Target, a bacterial glutaredoxin: MAKVRMYCTRFCPYCIMAIRLLTKKGQEIEKIFVDDDPSLRDHMIEESQGRTTVPQIFIDEAHIGGYTDMVQLDHNDALDSLLTAEAAI

Starting binder, a nanobody (VHH): EVQLVESGGGVVQPGGSLRLSCAASGSTFKILFMAWYRQAPGKQRELVALILKNGSTISADSVKGRFTISRVNAKDTVYLQMNSLRPEDTALYYCYMLVERGGRPVRYWGQGTLVTVSS

Folding the sequences together gives this model.
């Protein structure tokens, strides 16, 4: 399974939906909650190519984007393959 | 073994165009999809565009309308046409291929080709 890291807030609807989608696929998520934390939110923006919204999703240390970007991958049958990919030896 | 070789990077002025290409060798594999990622200095690697085996494509919002991913059927080659280049497009561009081996998806990265957009 890939390593998934997500910047989120606890009550954001897109964050809740993103977590549900990944959890339904059996994916563990490293959640980074930025609620009322300006320093951590600045970290998110820096790592997310300047994007200021939540969620921001990383698969195997690559920035994928937000919820809409991830849903587009899932709709096109790419997300499962990205989550289950093994590194070449 | 699959090996990915990128080419087409270089220095270009803002508003210019470049075409990146990536060839896969090792003809005993099934490619599930192909993609381009990029990494600017001090930044995280990000997905730029991907193309599925059925020809469907996805692009990052920051490059939509400017970058086009394509592939040639019957070849294990993927292209990234980059138009209207901006200084913020400066990055090391990586070819990515997801390959089916033994019924499992396996990811391969290229070594990267540098794109510099500078006046």
């Amino acid at each position: 399974m890939a390593k998934v890291r997500m910047y989120c807030t606890r009550f954001c609807p897109y964050c809740i939906m993103a977590i549900r989608l990944l959890t339904k696929k059996g994916q563990e998520i490293e959640k980074i909650f930025v609620d009322d934390d300006p320093s951590l939110r600045d970290h998110m923006i820096e790592e997310s190519q300047g994007r200021t919204t939540v969620p921001q999703i990383f698969i195997d240390e690559a920035h994928i984007g937000g919820y809409t970007d991830m849903v587009q991958l899932d709709h096109n049958d790419a997300l499962d393959s990205l989550l289950t990919a093994e590194a070449a030896i | 073994e699959v090996q990915l070789v990128e080419s087409g990077g270089g220095v270009v002025q803002p508003g210019g165009s470049l075409r990146l290409s990536c060839a896969a060798s090792g003809s005993t594999f099934k490619i599930l999809f192909m993609a381009w990622y990029r990494q600017a200095p001090g930044k995280q690697r990000e997905l730029v565009a991907l193309i599925l085996k059925n020809g469907s494509t996805i692009s990052a919002d920051s490059v939509k309308g400017r970058f086009t991913i394509s592939r040639v059927n019957a070849k294990d080659t993927v292209y990234l046409q980059m138009n209207s280049l901006r200084p913020e497009d400066t990055a090391l561009y990586y070819c990515y291929m997801l390959v089916e081996r033994g019924g499992r998806p396996v990811r391969y990265w290229g070594q990267g080709t540098l794109v510099t957009v500078s006046s």

The site spans a helical stretch of the target from Asp69 to Thr84, the tail that follows it to Ala88, and a strand around His63. The binder's CDR1 and CDR2 loops face the helical stretch, CDR3 runs alongside the tail, and framework residues pair with the strand. Numbering is sequential along each chain and follows no antibody scheme.

Every structure and binding effect described here is a computed prediction, not a measurement. Each candidate carries substitutions in the best binder so far, the incumbent, and is compared with it.

Leu52Arg + Leu98Gly is predicted to bind worse than the starting design. The binder's Leu52, in CDR2, rests against target Asn76, while Leu98, in CDR3, covers target Ser81 and Ala85. Arginine brings a long, charged chain and glycine removes the side chain altogether. The candidate cannot be placed reliably on the target, and either change could be responsible.

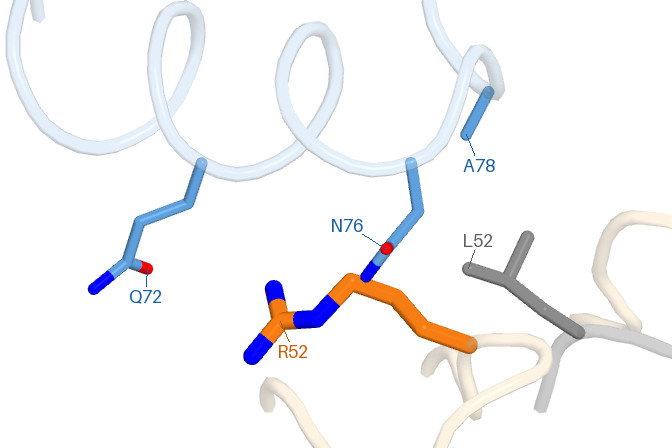
Leu52Arg near target Gln72, Asn76 and Ala78, with the old side chain in gray, the new one in orange and target residues in blue. The close-ups each come from a single predicted structure, whose polar contacts are dashed; a bond that most other predictions lack is treated as absent in the text.

Phe33Tyr + Leu52Thr ranks lower. Phe33, in CDR1, lies against the target's nonpolar Ala78 and Leu82, where an added hydroxyl might be hard to satisfy. Threonine shortens the side chain facing target Asn76. The modelled complex is too uncertain to show new contacts, and the two effects cannot be separated.

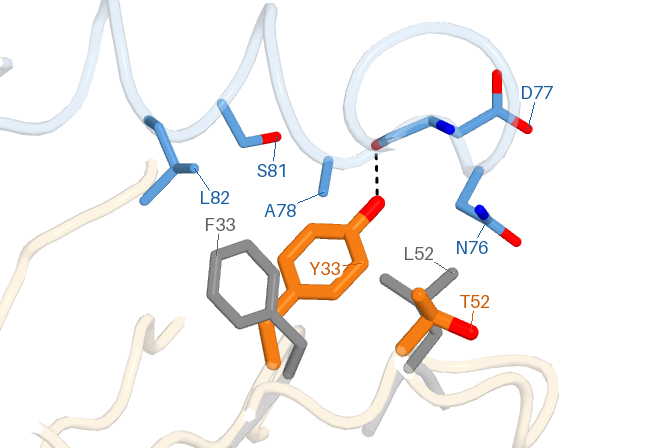
Phe33Tyr and Leu52Thr beside target Asn76, Asp77, Ala78, Ser81 and Leu82.

Tyr108Gly is predicted to impair binding. This CDR3 tyrosine contacts target Ala88, and without it no dependable arrangement emerges. Glycine both removes the ring and loosens the backbone, so the cost may lie in lost contact, a less ordered loop, or both.

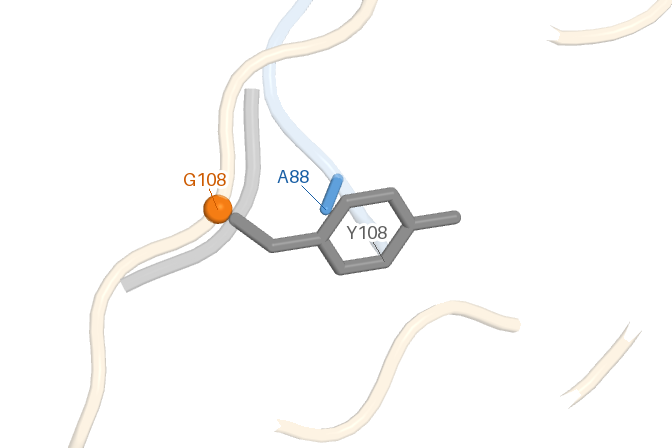
Tyr108Gly next to target Ala88.

Arg107Pro is computed to be unfavorable. Arg107, in CDR3, forms a salt bridge with target Asp60, hydrogen bonds to the backbone of target Ala85, and pairs its own backbone with target Glu86 and Ala88. Proline has neither a positive charge nor a backbone NH to donate, which plausibly explains both the drop and the candidate's uncertain placement.

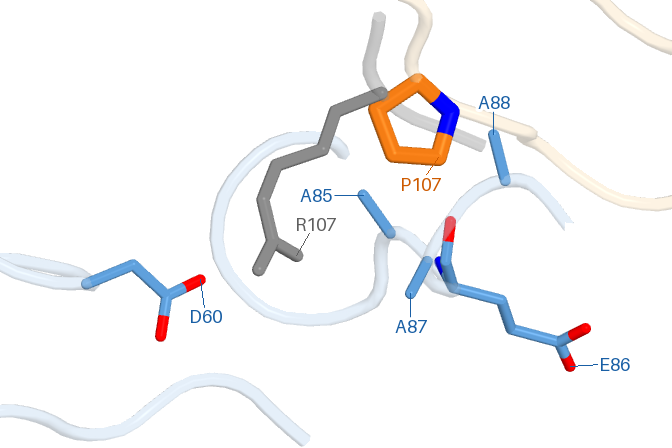
Arg107Pro among target Asp60, Ala85, Glu86, Ala87 and Ala88.

Tyr96Leu + Val106Tyr is predicted to diminish binding. Within CDR3, this takes an aromatic ring away from target Leu82 and adds one where valine meets target Ala88. Lost packing and crowding are both possible, but no trustworthy model is available to distinguish them.

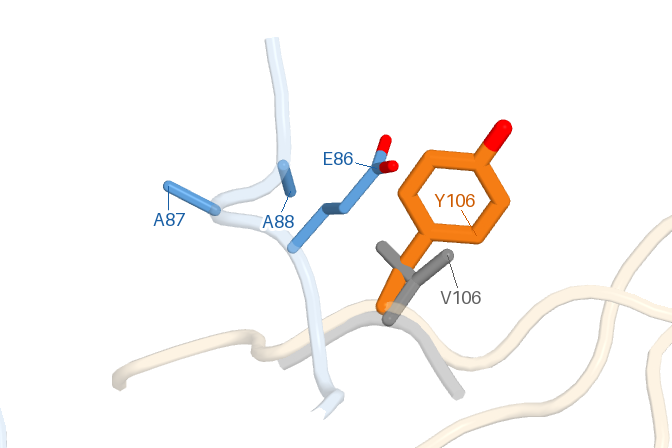
Val106Tyr beside target Glu86, Ala87 and Ala88.

Leu98Ile + Pro105Asn is predicted to bind better and becomes the incumbent. Ile98 keeps leucine's contacts with target Ser81 and Ala85 and also reaches Leu82, suggesting that its earlier branch point suits this patch. Asn105 gives up proline's contacts with target Thr84 and Ala85 but preserves the backbone hydrogen bond to Glu86. The gain belongs to the pair, as neither is tested alone.

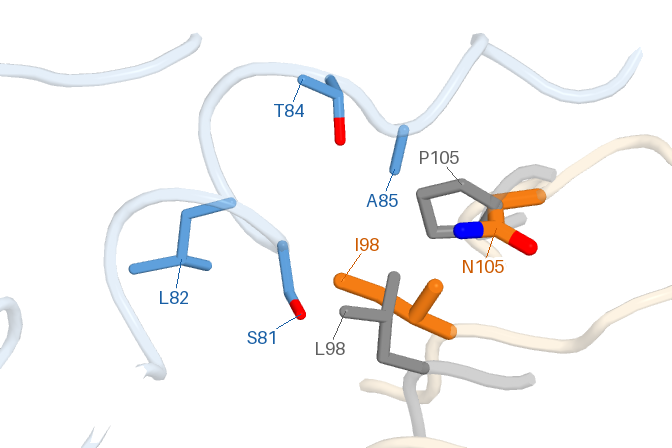
Pro105Asn and Leu98Ile against target Ser81, Leu82, Thr84 and Ala85.

Leu50Glu + Arg107Lys ranks much lower. Leu50, in CDR2, sits against target Leu73 and Ala78, a nonpolar surface that offers a carboxylate little in exchange for shedding water. Lysine retains the charge at binder position 107, but lacks the broad guanidinium group with which arginine can engage target Asp60 and the Ala85 backbone together. Both are plausible costs, though the model is too unsure to show either.

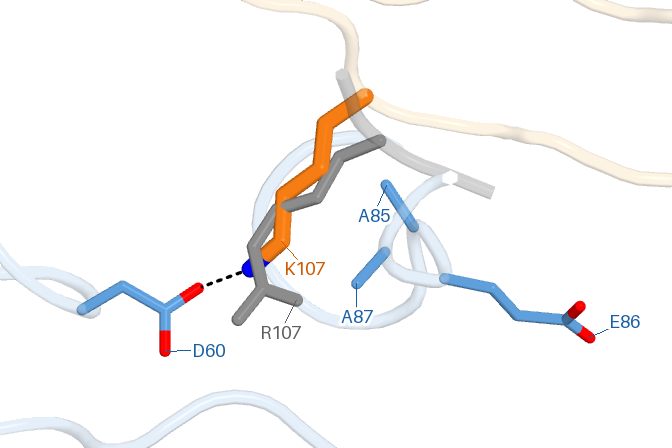
Arg107Lys near target Asp60, Ala85, Glu86 and Ala87.

Phe33Ile + Ser56Gly + Ile58Phe + Val106Ile is predicted to boost binding greatly, and all four are carried forward. In CDR2, the new Phe58 lies across target Asp69, Gln72 and Leu73, whereas isoleucine met Gln72, Leu73 and Asn76. Gly56 drops serine's marginal contact with target Asn76. Ile33 keeps target Ala78 but leaves Leu82, and Ile106 still meets target Ala88.

The neighbors adjust too: the binder's Leu47 gains target Leu73, while its Leu50 trades Leu73 for Leu82. This suggests a better fit across the whole hydrophobic patch, which cannot be credited to any one substitution.

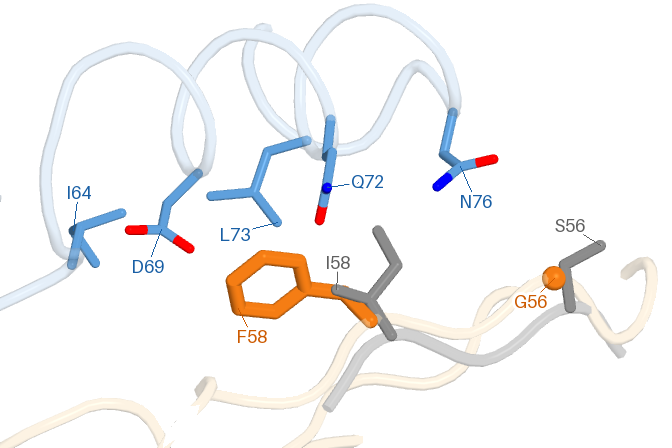
Ile58Phe and Ser56Gly with target Ile64, Asp69, Gln72, Leu73 and Asn76.

With Arg107Val + Tyr108Ile, the binder is predicted to bind much worse. Val107 still pairs with the backbone of the target's tail, but the salt bridge to Asp60 and the hydrogen bond to Ala85 disappear. Ile108 makes no lasting contact where tyrosine touched target Ala88. Backbone pairing seems unable to make up for the loss of these side chains.

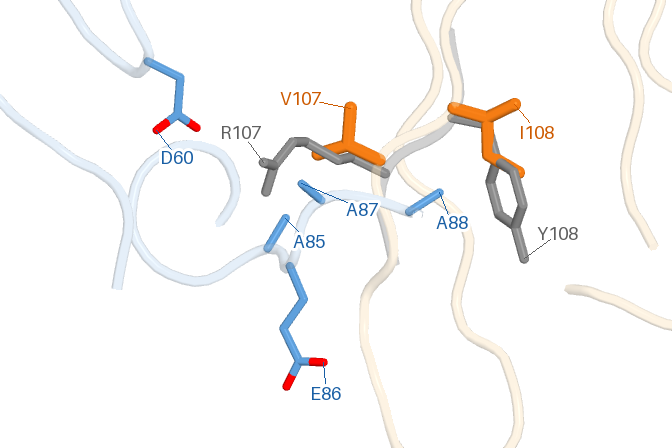
Arg107Val and Tyr108Ile along target Asp60, Ala85, Glu86, Ala87 and Ala88.

Leu52Thr, now on its own, is computed to be strongly favorable and joins the incumbent. Leucine here touches target Asn76 and Ala78; threonine keeps only Asn76, and the binder's Leu50 regains target Leu73. A smaller, more polar side chain may suit the asparagine and let neighboring residues settle closer. The same substitution ranked lower alongside Phe33Tyr, so that result may reflect the tyrosine or the different surrounding sequence.

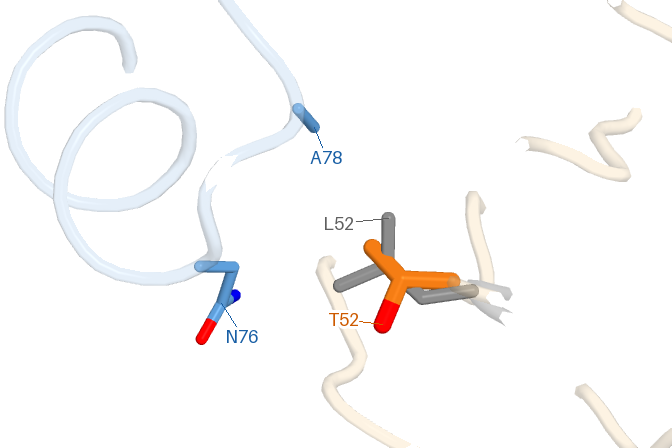
Leu52Thr next to target Asn76 and Ala78.

Phe58Glu + Arg107Asn is predicted to impair binding severely. Glu58 gains a hydrogen bond to target Asn76, but loses the ring's contact with Asp69 and puts a charge beside Leu73. Asn107 keeps the backbone pairing with the tail, yet forms neither the salt bridge to target Asp60 nor the hydrogen bond to Ala85. The new polar contact appears to be poor compensation for the combined losses.

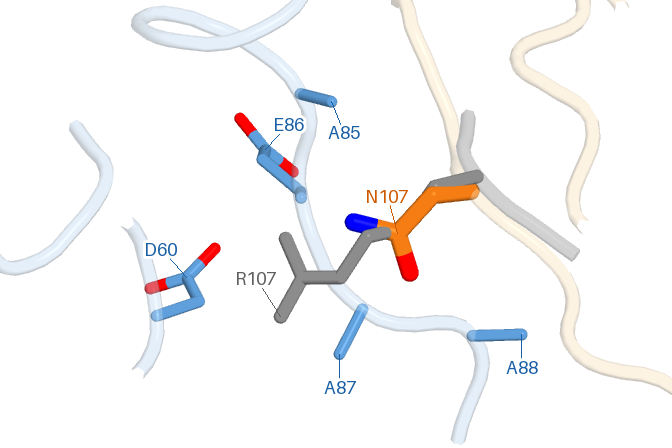
Arg107Asn facing target Asp60, Ala85, Glu86, Ala87 and Ala88.

Ile33Glu + Phe58Leu ranks far below the incumbent. Glu33 hydrogen bonds to target Ser81, which isoleucine simply touches, but brings a charge against Ala78. Leu58 shifts from target Asp69 toward Asn76. The binder's Leu47 and Leu50 both lose target Leu73, and its Thr57 loses a backbone hydrogen bond to Asn76. Although Asn105 picks up target Ala85, the fit along the helix appears looser.

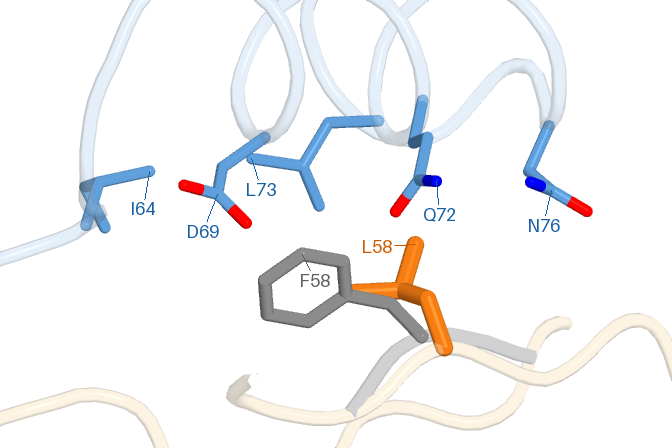
Phe58Leu with target Ile64, Asp69, Gln72, Leu73 and Asn76.

Leu50Trp + Gly56Ser is predicted to diminish binding sharply. Leu50 spans target Leu73, Ala78 and Leu82, whereas tryptophan keeps only Leu73 of these and meets Asn76. Ser56 adds a hydrogen bond to target Asn76, but the binder's Thr57 loses its own, and the binder's Phe58 comes away from target Leu73. The indole may be too bulky for this space, although serine could also be disturbing the loop.

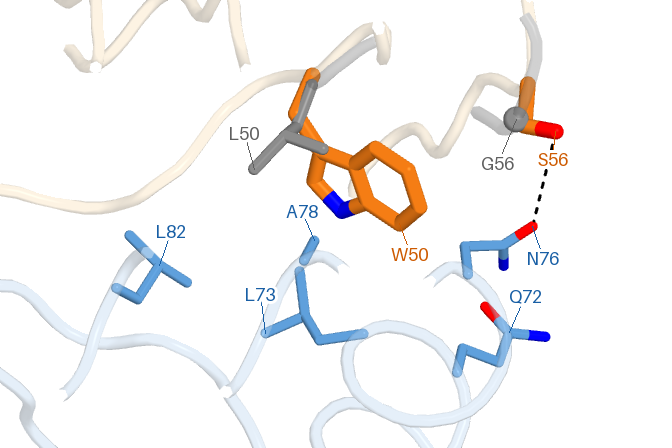
Leu50Trp and Gly56Ser against target Gln72, Leu73, Asn76, Ala78 and Leu82.

Ile31Val + Phe58Leu is computed to be highly unfavorable. Binder position 31, in CDR1, has no persistent target contact with either side chain. Leu58 keeps target Gln72 and Leu73 but loses Asp69. The binder's Leu47 and Leu50 again leave target Leu73, and Leu50 also leaves Leu82. Removing the ring is the likelier cause, though an indirect effect of Val31 cannot be excluded.

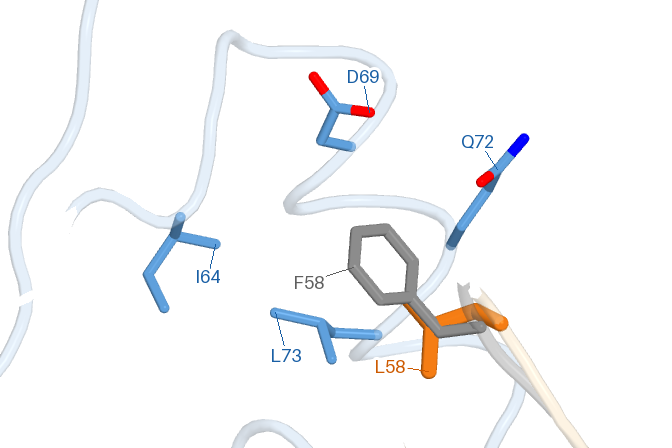
Phe58Leu beside target Ile64, Asp69, Gln72 and Leu73.

Gly56Asn + Thr57Tyr + Ile98Trp + Asn105Val ranks much lower. The first two enlarge the part of CDR2 where Thr57 makes backbone hydrogen bonds with target Gln72 and Asn76. Tryptophan adds bulk where Ile98 fits against target Ser81, Leu82 and Ala85, and valine alters the residue paired with target Glu86. Crowding is plausible, but the candidate has no well-defined placement from which to read a cause.

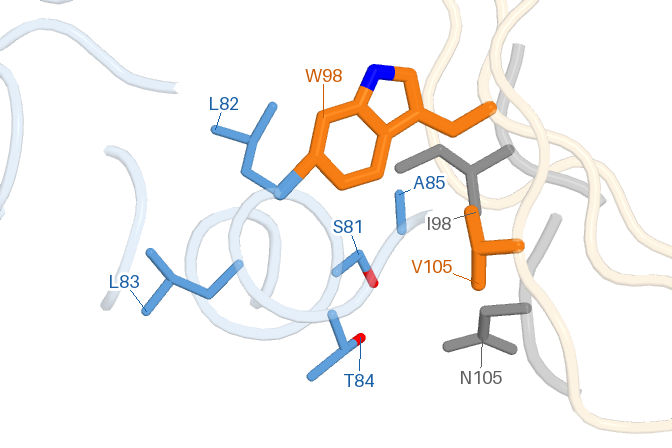
Ile98Trp and Asn105Val near target Ser81, Leu82, Leu83, Thr84 and Ala85.

Ile31Val + Thr52Ala + Phe58Leu + Ile106Leu is predicted to bind far worse. Val31 remains out of contact, Ala52 only grazes target Asn76, and Leu106 leaves target Ala88 to brush Glu86 and Ala87. Leu58 retains all of phenylalanine's partners this time, yet the binder's Leu47 still loses target Leu73. Leu50 also loses target Leu82, and Arg107 no longer rests against target Ala85. Several small losses of fit may be adding up.

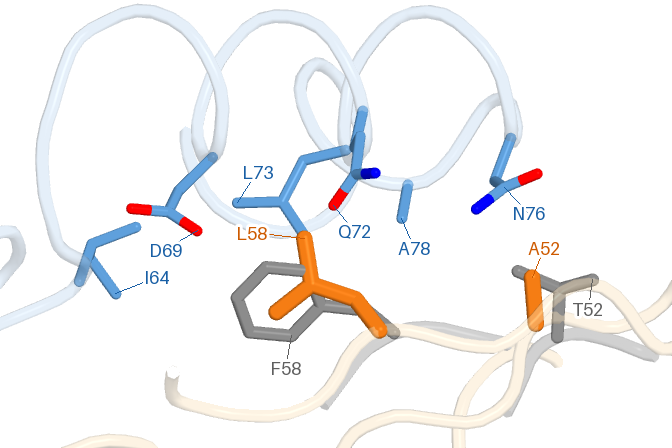
Phe58Leu and Thr52Ala with target Ile64, Asp69, Gln72, Leu73, Asn76 and Ala78.

The best design overall carries Phe33Ile + Leu52Thr + Ser56Gly + Ile58Phe + Leu98Ile + Pro105Asn + Val106Ile. It is predicted to bind far better than the start, and its interface is modelled with confidence.

Its sequence: EVQLVESGGGVVQPGGSLRLSCAASGSTFKILIMAWYRQAPGKQRELVALITKNGGTFSADSVKGRFTISRVNAKDTVYLQMNSLRPEDTALYYCYMIVERGGRNIRYWGQGTLVTVSS

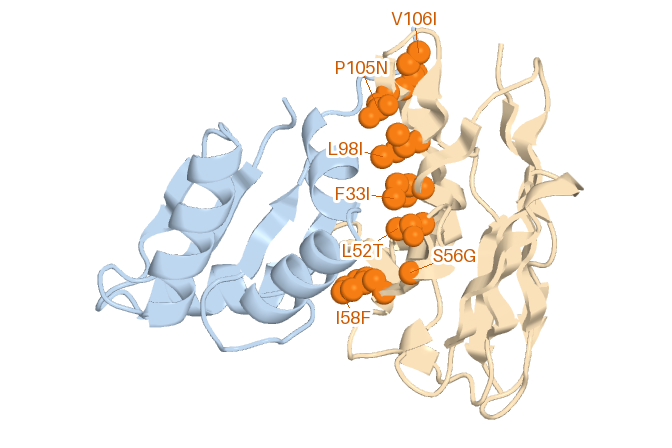
The final complex, with the target in pale blue, the binder in pale orange and side chains that differ from the start as orange spheres.

Against this target, the predictions favor closely fitted hydrophobic side chains over Leu73, Ala78 and Leu82. The binder supplies Ile33, Leu47, Leu50, Tyr96 and Ile98, plus an aromatic ring at position 58 that seems to help its neighbors pack. Facing target Asn76, they favor threonine over leucine at binder position 52, the only gain traced to a single substitution.

Along the target's tail, they favor keeping backbone pairing through binder positions 105 and 107, arginine at 107 to reach target Asp60, and Tyr108 against target Ala88. The best design also has salt bridges from binder Arg104 to target Glu86 and from binder Asp61 to target Arg51, and pairs binder Arg45 and Leu47 with the backbone of target His63, though none of these positions is varied.

The predictions disfavor proline at binder position 107 and glycine at 108. On evidence from combined substitutions only, they also argue against other replacements for Arg107, glutamate at 33, 50 or 58, tryptophan at 50 or 98, and leucine in place of the ring at 58. They do not favor gaining a hydrogen bond at the expense of packing around target Leu73.